Student: The target is an HMA domain-containing protein from Bacteroidota, possibly just one domain of it: MIEVFRTNIDTVKEAAVMAGKLAEKLPGSRINFDLEDCDRVLRVEAAFVCPEEVRGLLLASGYHCERLD

The starting binder is this nanobody: EVQLLESGGGLVQPGGSLRLSCAASGRSISEYNMGWFRQAPGKGREFVATILALVDFPYYGDSVKGRFTISRDNSKNTAYLQMNSLRAEDTAVYYCAALKNLIVVTMGDDDYDYWGQGTQVTVSS

Folding the sequences together gives this model.
Amino acid sequence: MIEVFRTNIDTVKEAAVMAGKLAEKLPGSRINFDLEDCDRVLRVEAAFVCPEEVRGLLLASGYHCERLD
Amino acid sequence: EVQLLESGGGLVQPGGSLRLSCAASGRSISEYNMGWFRQAPGKGREFVATILALVDFPYYGDSVKGRFTISRDNSKNTAYLQMNSLRAEDTAVYYCAALKNLIVVTMGDDDYDYWGQGTQVTVSS
Repeated sequence: MIEVFRTNIDTVKEAAVMAGKLAEKLPGSRINFDLEDCDRVLRVEAAFVCPEEVRGLLLASGYHCERLD
Repeated sequence: EVQLLESGGGLVQPGGSLRLSCAASGRSISEYNMGWFRQAPGKGREFVATILALVDFPYYGDSVKGRFTISRDNSKNTAYLQMNSLRAEDTAVYYCAALKNLIVVTMGDDDYDYWGQGTQVTVSS
């Protein structure tokens, strides 16, 4: 299961920090950012992904997060 | 291209400790997310730990959390795995690995680009 999100994360360092936080809170998941994409895409891959949990984690860190269909 | 060489494996009694080293050459370990994996006889390769290059963030597999500590020393171009409270089920060949894409965090061994030869850890009474 892969969920994809638009974010406003602009830098590699911010993405690396957020990826570490996501991996800690979402064990067993693969976390991938694509900052060259105009949507600054976050991909979360796991057996199960709760989109609202992902969104909440980004918002708690001060980032925008919108699920992409 | 980075080359990785593990050392520090050996025979230890249950409850004991070992420190594994992963010496890198060719490239700086600061360019990679560093990881440790292990493979017990007859089993698939299991994720042990990773430490991110840009934020020094460690992440552990559930079976080793609280007992193992990953670290790095960029000045020595070496990553480490401190293994405490060792158990028989920790017996395996331990592999150091490097992941080039710094904004990927993964437990999957197929995402890692460069690998060491492995070092044997045996926990036996």

Where do they meet?

Tutor: Every structure and binding verdict here comes from computation, not experiment. Numbering runs sequentially along each chain, without an antibody scheme. The site comprises a target helix, from Val12 to Glu24, and a neighbouring strand, from Arg30 to Phe33, with its flanking loops. The binder's CDR2 lies against the helix, while CDR3 pairs with the strand. Each step makes one swap in the parent sequence, the best binder so far.

Student: The binder's Ile103 touches target Val12, Ala15, Ala16, Phe33 and Leu35, and makes a backbone hydrogen bond with Phe33. Could leucine in place of Ile103 cost some grip?

Tutor: No, the predicted grip tightens, and leucine enters the parent sequence. The contacts are unchanged, so they don't explain the gain, though leucine's shape may suit this nonpolar patch.

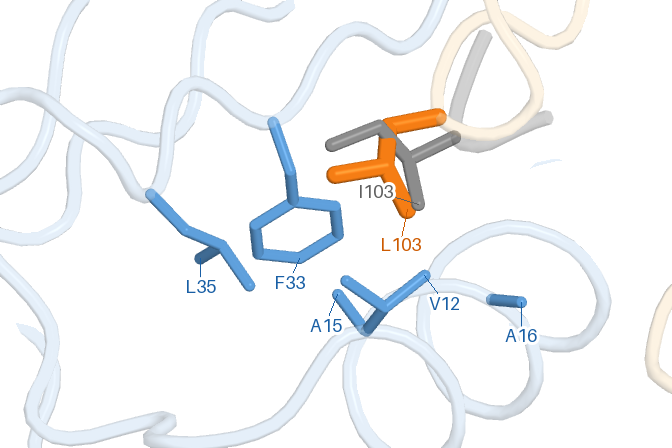
Leucine in place of Ile103 beside target Val12, Phe33 and Leu35, with the old side chain gray, the new orange and target residues blue. Throughout, dashed lines are the polar contacts of just the one model drawn; the text counts only contacts that most of the models share.

Student: The binder's Thr106 rests against target Arg30. How does glycine in place of Thr106 look for binding?

Tutor: Poor; predicted binding deteriorates, so threonine stays. Glycine hardly reaches Arg30, and the binder's Leu103 loses target Ala15, although its Val105 gains target Ile31. Removing the side chain probably also loosens the loop.

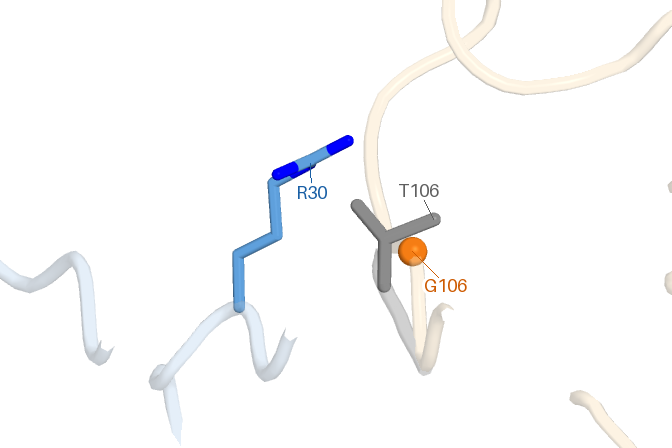
Glycine in place of Thr106, near target Arg30.

Student: The binder's Phe57 lies on target Gly20 and Glu24. How would you characterise the impact of tyrosine in place of Phe57?

Tutor: The modelled bound state is destabilised, so phenylalanine remains. Tyrosine hydrogen-bonds to Glu24 but gives up the packing. An exposed polar bond may be poor payment for a ring lying snugly over glycine.

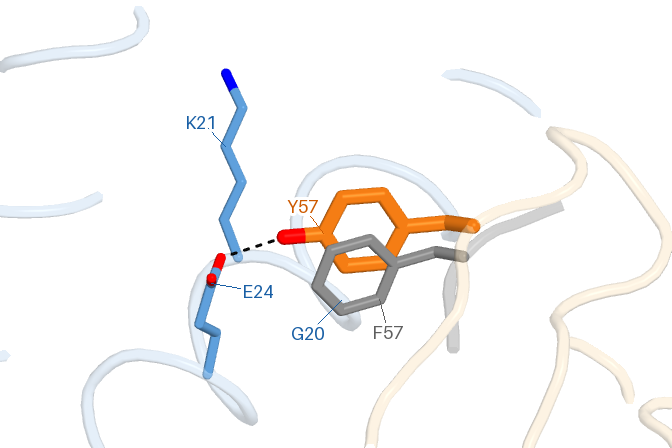
Tyrosine in place of Phe57, near target Gly20, Lys21 and Glu24.

Student: The binder's Val105 contacts target Ala19 and Ala23, with a backbone hydrogen bond to Ile31. Predict the outcome of leucine in place of Val105.

Tutor: Complex formation is predicted to be favoured, and the swap is kept. Those contacts persist, though the binder's Leu103 slips off target Ala15. Leucine plausibly fills the space beside the small alanines more completely.

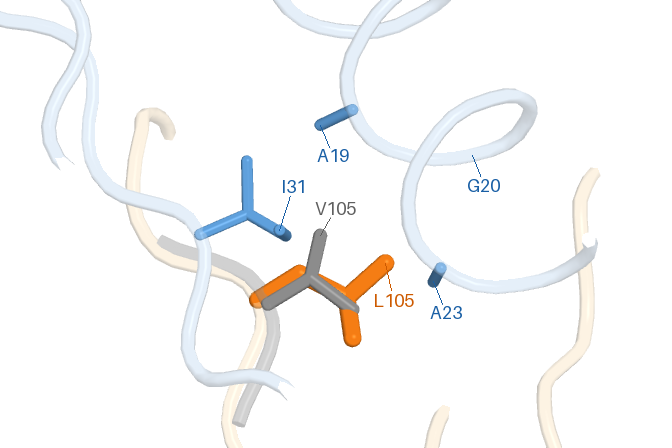
Leucine in place of Val105, near target Ala19, Ala23 and Ile31.

Student: The binder's Val55 sits on target Ala16 and Val17. Does tyrosine in place of Val55 improve binding, or is it a liability?

Tutor: It's a serious predicted liability, and is dropped. Tyrosine keeps Val17 but trades Ala16 for target Lys13, suggesting that the ring is too big to settle against the helix as valine does.

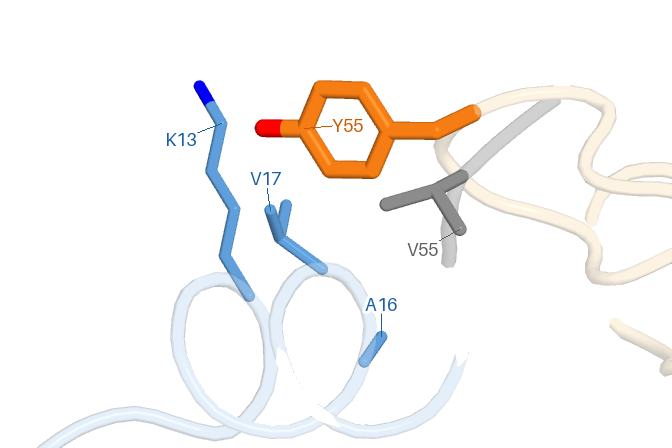
Tyrosine in place of Val55, near target Lys13, Ala16 and Val17.

Student: The binder's Leu105 touches target Ala19 and Ala23 and bonds to Ile31. Should tryptophan in place of Leu105 be considered a downgrade?

Tutor: Yes, a steep predicted downgrade, so leucine stays. Tryptophan keeps the backbone bond and touches target Ala23, Ser29 and Ile31, but leaves Ala19. The binder's Tyr59 also loses its hydrogen bond to target Gly28, so the bulk probably disturbs the surrounding fit.

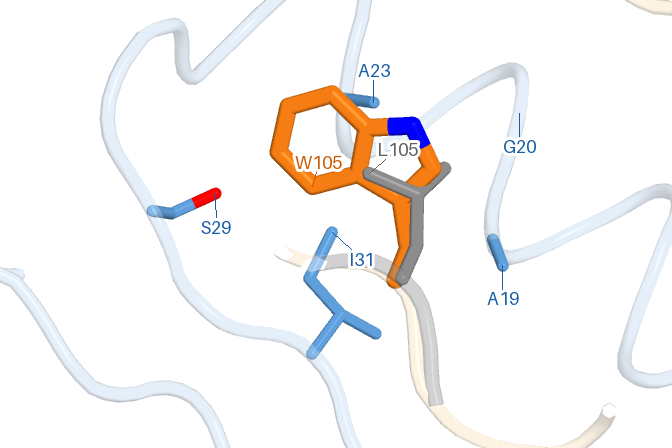
Tryptophan in place of Leu105, near target Ala23, Ser29 and Ile31.

Student: Besides bonding to the Gly28 backbone, Tyr59 leans on target Ala23. Could tryptophan in place of Tyr59 weaken the binder's hold?

Tutor: Yes, the predicted grip loosens, and tyrosine is retained. Tryptophan touches target Ala23, Glu24 and Pro27 but lacks that bond. The binder's Asp111 gains packing with target Arg30, while its Leu54 and Met107 lose target Ala16 and Gly28 respectively. Tyrosine's hydroxyl may matter more than a broader ring.

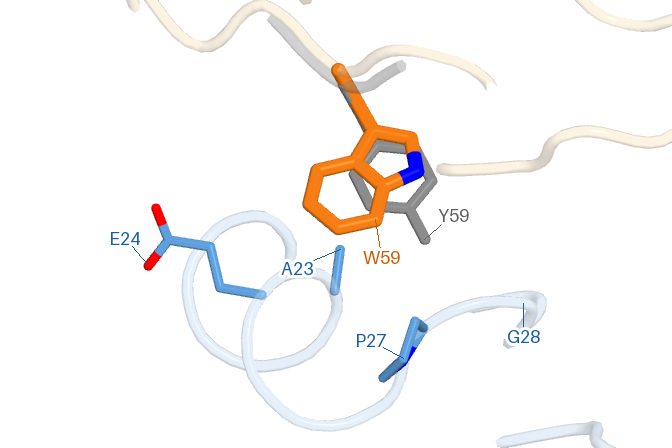
Tryptophan in place of Tyr59, near target Ala23, Glu24, Pro27 and Gly28.

Student: Back to the binder's Thr106, against target Arg30. How does tyrosine in place of Thr106 look?

Tutor: Very poor; predicted binding deteriorates sharply, and the swap is discarded. The complex cannot be modelled reliably, so crowding by the ring is only a guess.

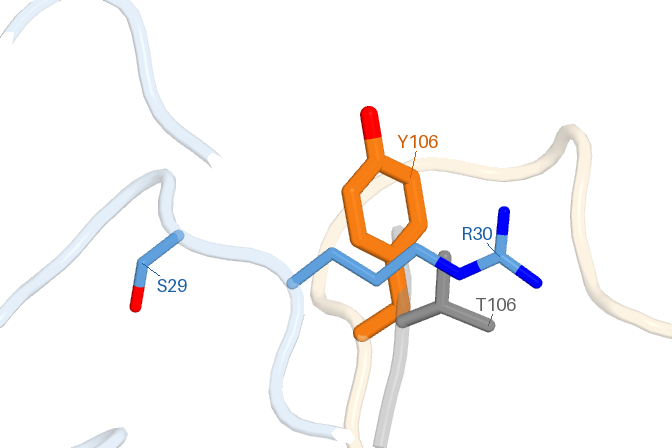
Tyrosine in place of Thr106, near target Ser29 and Arg30.

Student: And at that same Arg30 contact, what does isoleucine in place of Thr106 do to the bound state?

Tutor: It is predicted to be strongly destabilised, again with no trustworthy arrangement, so threonine stays. Isoleucine branches like threonine but is larger and lacks the hydroxyl. With glycine and tyrosine also faring worse, the position seems to favour a small polar side chain.

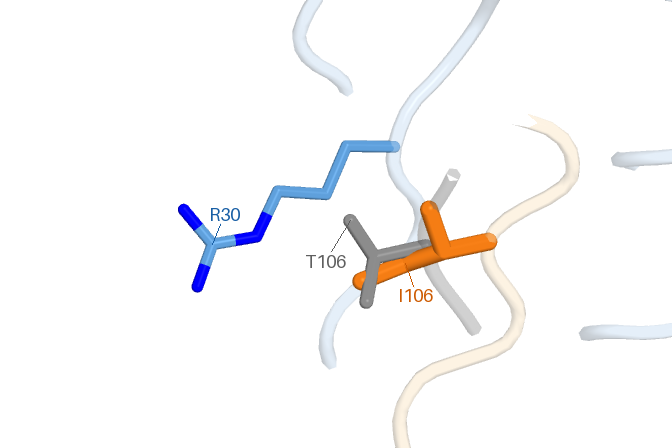
Isoleucine in place of Thr106, near target Arg30.

Student: Returning to the binder's Leu105, on target Ala19 and Ala23 and bonded to Ile31, what do you predict for aspartate in place of Leu105?

Tutor: Complex formation is predicted to be heavily disfavoured, and leucine remains. No dependable docking emerges. Burying a charge against alanines would presumably mean shedding water with little in return.

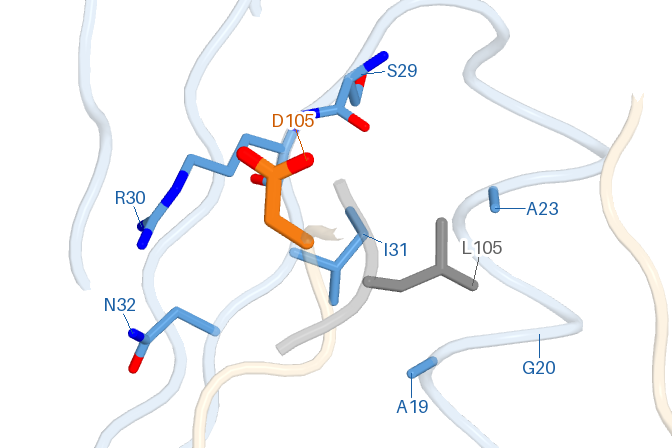
Aspartate in place of Leu105, laid onto the earlier design's pose near target Ala19, Ala23 and Ile31.

Student: The binder's Val104 touches target Asn32. Is leucine in place of Val104 a help or a liability?

Tutor: It improves predicted binding and joins the parent sequence. Leucine keeps Asn32 and reaches target Arg30, which the binder's Thr106 no longer packs against. The longer side chain probably covers the nonpolar stem of that arginine.

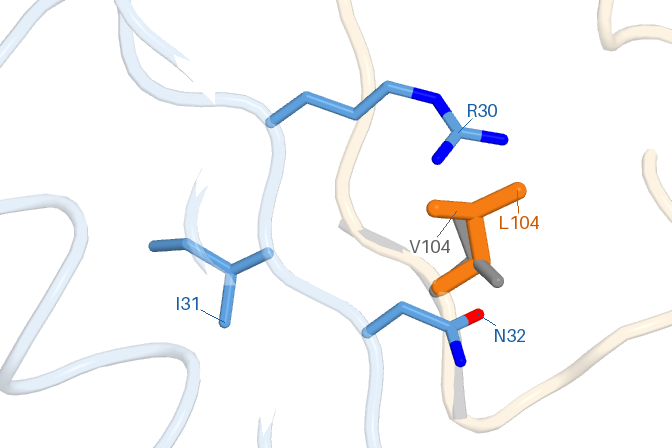
Leucine in place of Val104, near target Arg30, Ile31 and Asn32.

Student: The binder's Asn101 only grazes target Asn32. Would arginine in place of Asn101 be a downgrade?

Tutor: No, essentially a lateral move in the predictions, so asparagine stays. The new positive charge lies near target Arg30, and the binder's Leu103 gains target Ala16. Any repulsion may be softened by surrounding water.

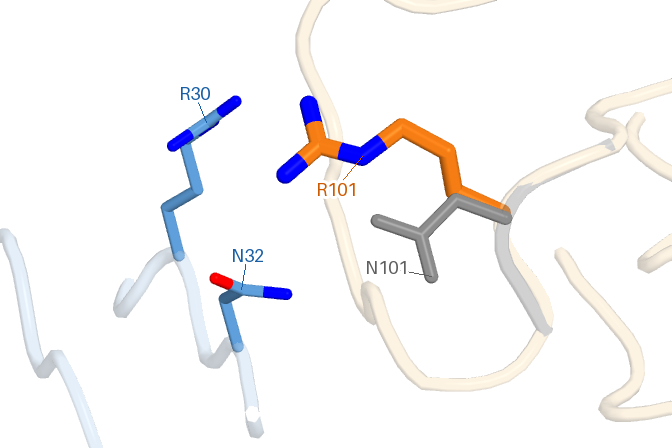
Arginine in place of Asn101, near target Arg30 and Asn32.

Student: The binder's Leu103 now contacts target Val12, Phe33 and Leu35, with its backbone bond to Phe33. Could proline in place of Leu103 cost some grip?

Tutor: Yes, the predicted grip loosens greatly, so leucine is kept. The bond and the Val12 and Phe33 contacts survive, but Leu35 is lost, and the binder's Leu54 leaves target Ala16. Proline likely underfills the patch and constrains the loop.

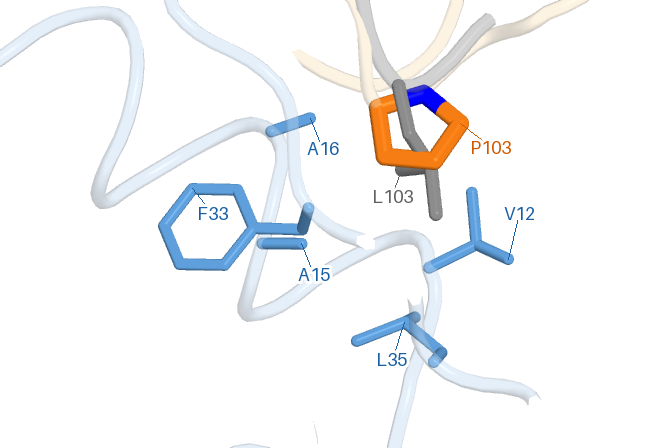
Proline in place of Leu103, near target Val12, Phe33 and Leu35.

Student: The binder's Met107 lies against target Gly28. How does leucine in place of Met107 look?

Tutor: Unremarkable, with predicted binding about the same, so methionine stays. Leucine merely brushes target Gly28 and Ser29, which suggests this contact contributes little.

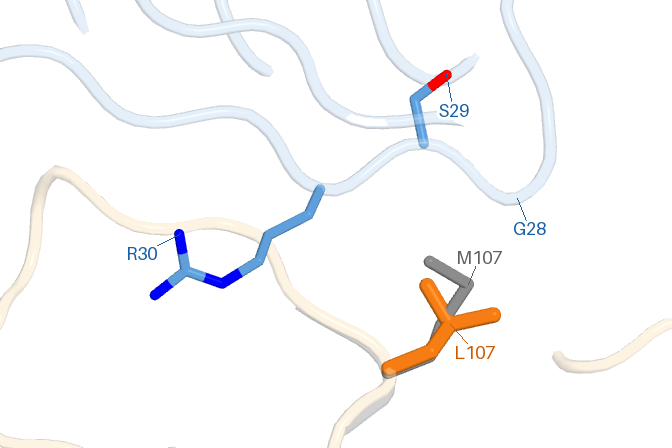
Leucine in place of Met107, near target Gly28, Ser29 and Arg30.

Student: The binder's Leu105 currently touches target Ala23 and bonds to Ile31. How does isoleucine in place of Leu105 affect the bound state?

Tutor: The modelled stability is essentially unaltered, and leucine remains. Isoleucine keeps both interactions and adds target Ala19, while the binder's Leu103 gains target Ala16. Nonpolar side chains of this size seem interchangeable here.

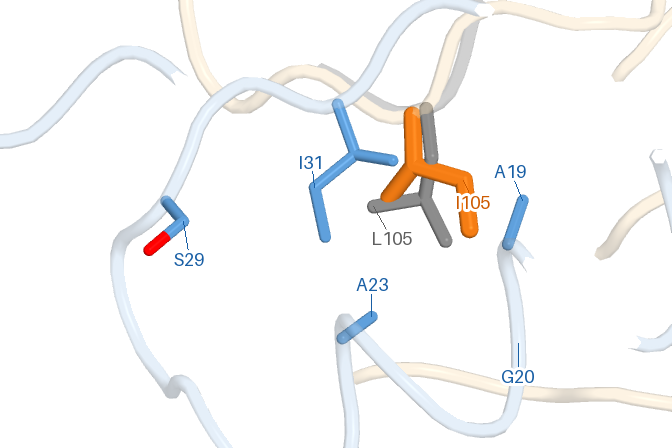
Isoleucine in place of Leu105, near target Ala19, Ala23 and Ile31.

Student: The binder's Leu54 covers target Val12 and Ala16. Predict the outcome of methionine in place of Leu54.

Tutor: It is predicted to leave complex formation roughly unaffected, and isn't adopted. Methionine exchanges both contacts for target Lys13, whose long carbon chain may offer a comparable surface.

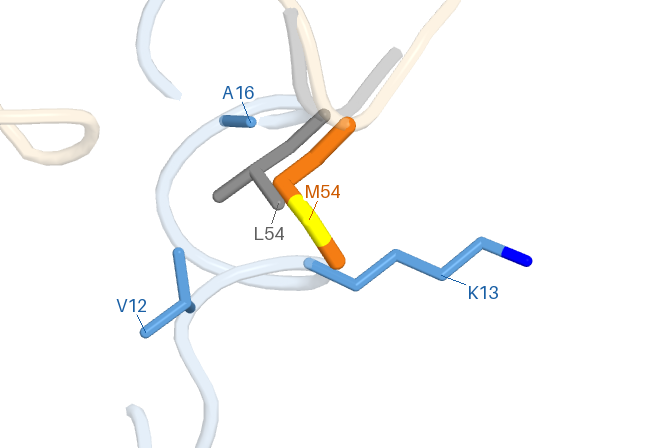
Methionine in place of Leu54, near target Val12, Lys13 and Ala16.

Student: The binder's Leu103 still meets target Val12, Phe33 and Leu35, bonding to Phe33. Does isoleucine in place of Leu103, the original residue, help or hurt?

Tutor: Neither; it's predicted to be about neutral, so leucine stays. Isoleucine keeps those interactions and adds target Ala15, while the binder's Thr106 regains target Arg30. Leucine's earlier advantage may have depended on its neighbours, two of which have since changed.

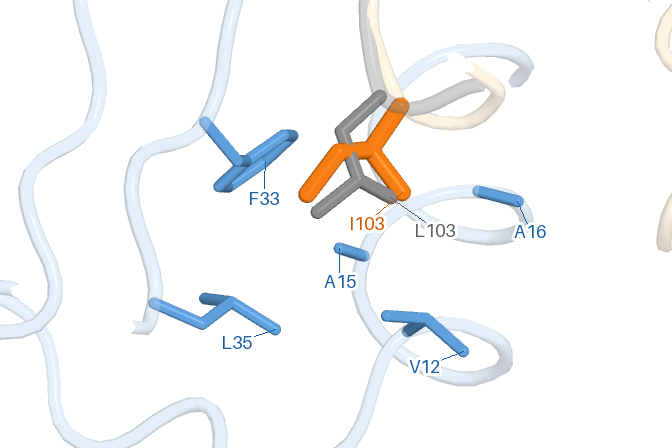
Isoleucine in place of Leu103, near target Val12, Ala15, Phe33 and Leu35.

Student: Which design comes out best overall?

Tutor: The one with leucine in place of Ile103, Val104 and Val105. It has a confidently modelled interface and is predicted to bind far better than the start: EVQLLESGGGLVQPGGSLRLSCAASGRSISEYNMGWFRQAPGKGREFVATILALVDFPYYGDSVKGRFTISRDNSKNTAYLQMNSLRAEDTAVYYCAALKNLLLLTMGDDDYDYWGQGTQVTVSS

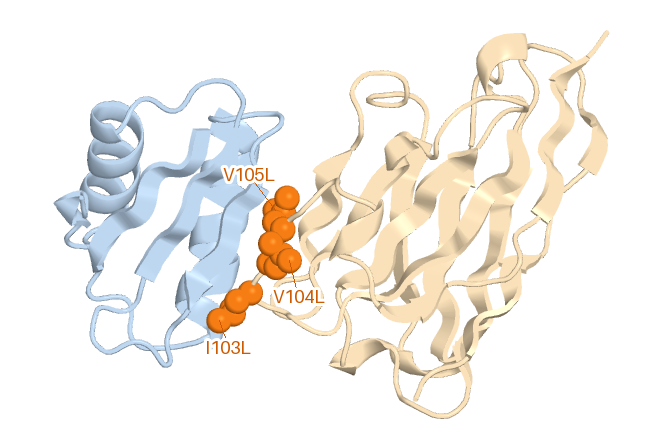
The whole final complex, target pale blue and binder pale orange, with side chains that differ from the start as orange spheres.

Student: So what does this target want from a binder?

Tutor: The predictions favour a CDR3 that hydrogen-bonds to the backbone of target Phe33 and Ile31, with leucine or isoleucine at binder positions 103 and 105 meeting the nonpolar surface between helix and strand. They prefer leucine at 104, across target Arg30 and Asn32, and threonine at 106. The binder's Asp111 forms a salt bridge with Arg30, though no swap tests its worth.

In CDR2, they favour compact valine at 55, phenylalanine at 57 over target Gly20, and tyrosine at 59 bonding to target Gly28. Binder positions 54, 101 and 107 each tolerate the one alternative tried.

They argue against large rings at 55, 105 and 106, tryptophan at 59, a negative charge at 105, proline at 103, glycine or isoleucine at 106, and trading the packing at 57 for a hydrogen bond.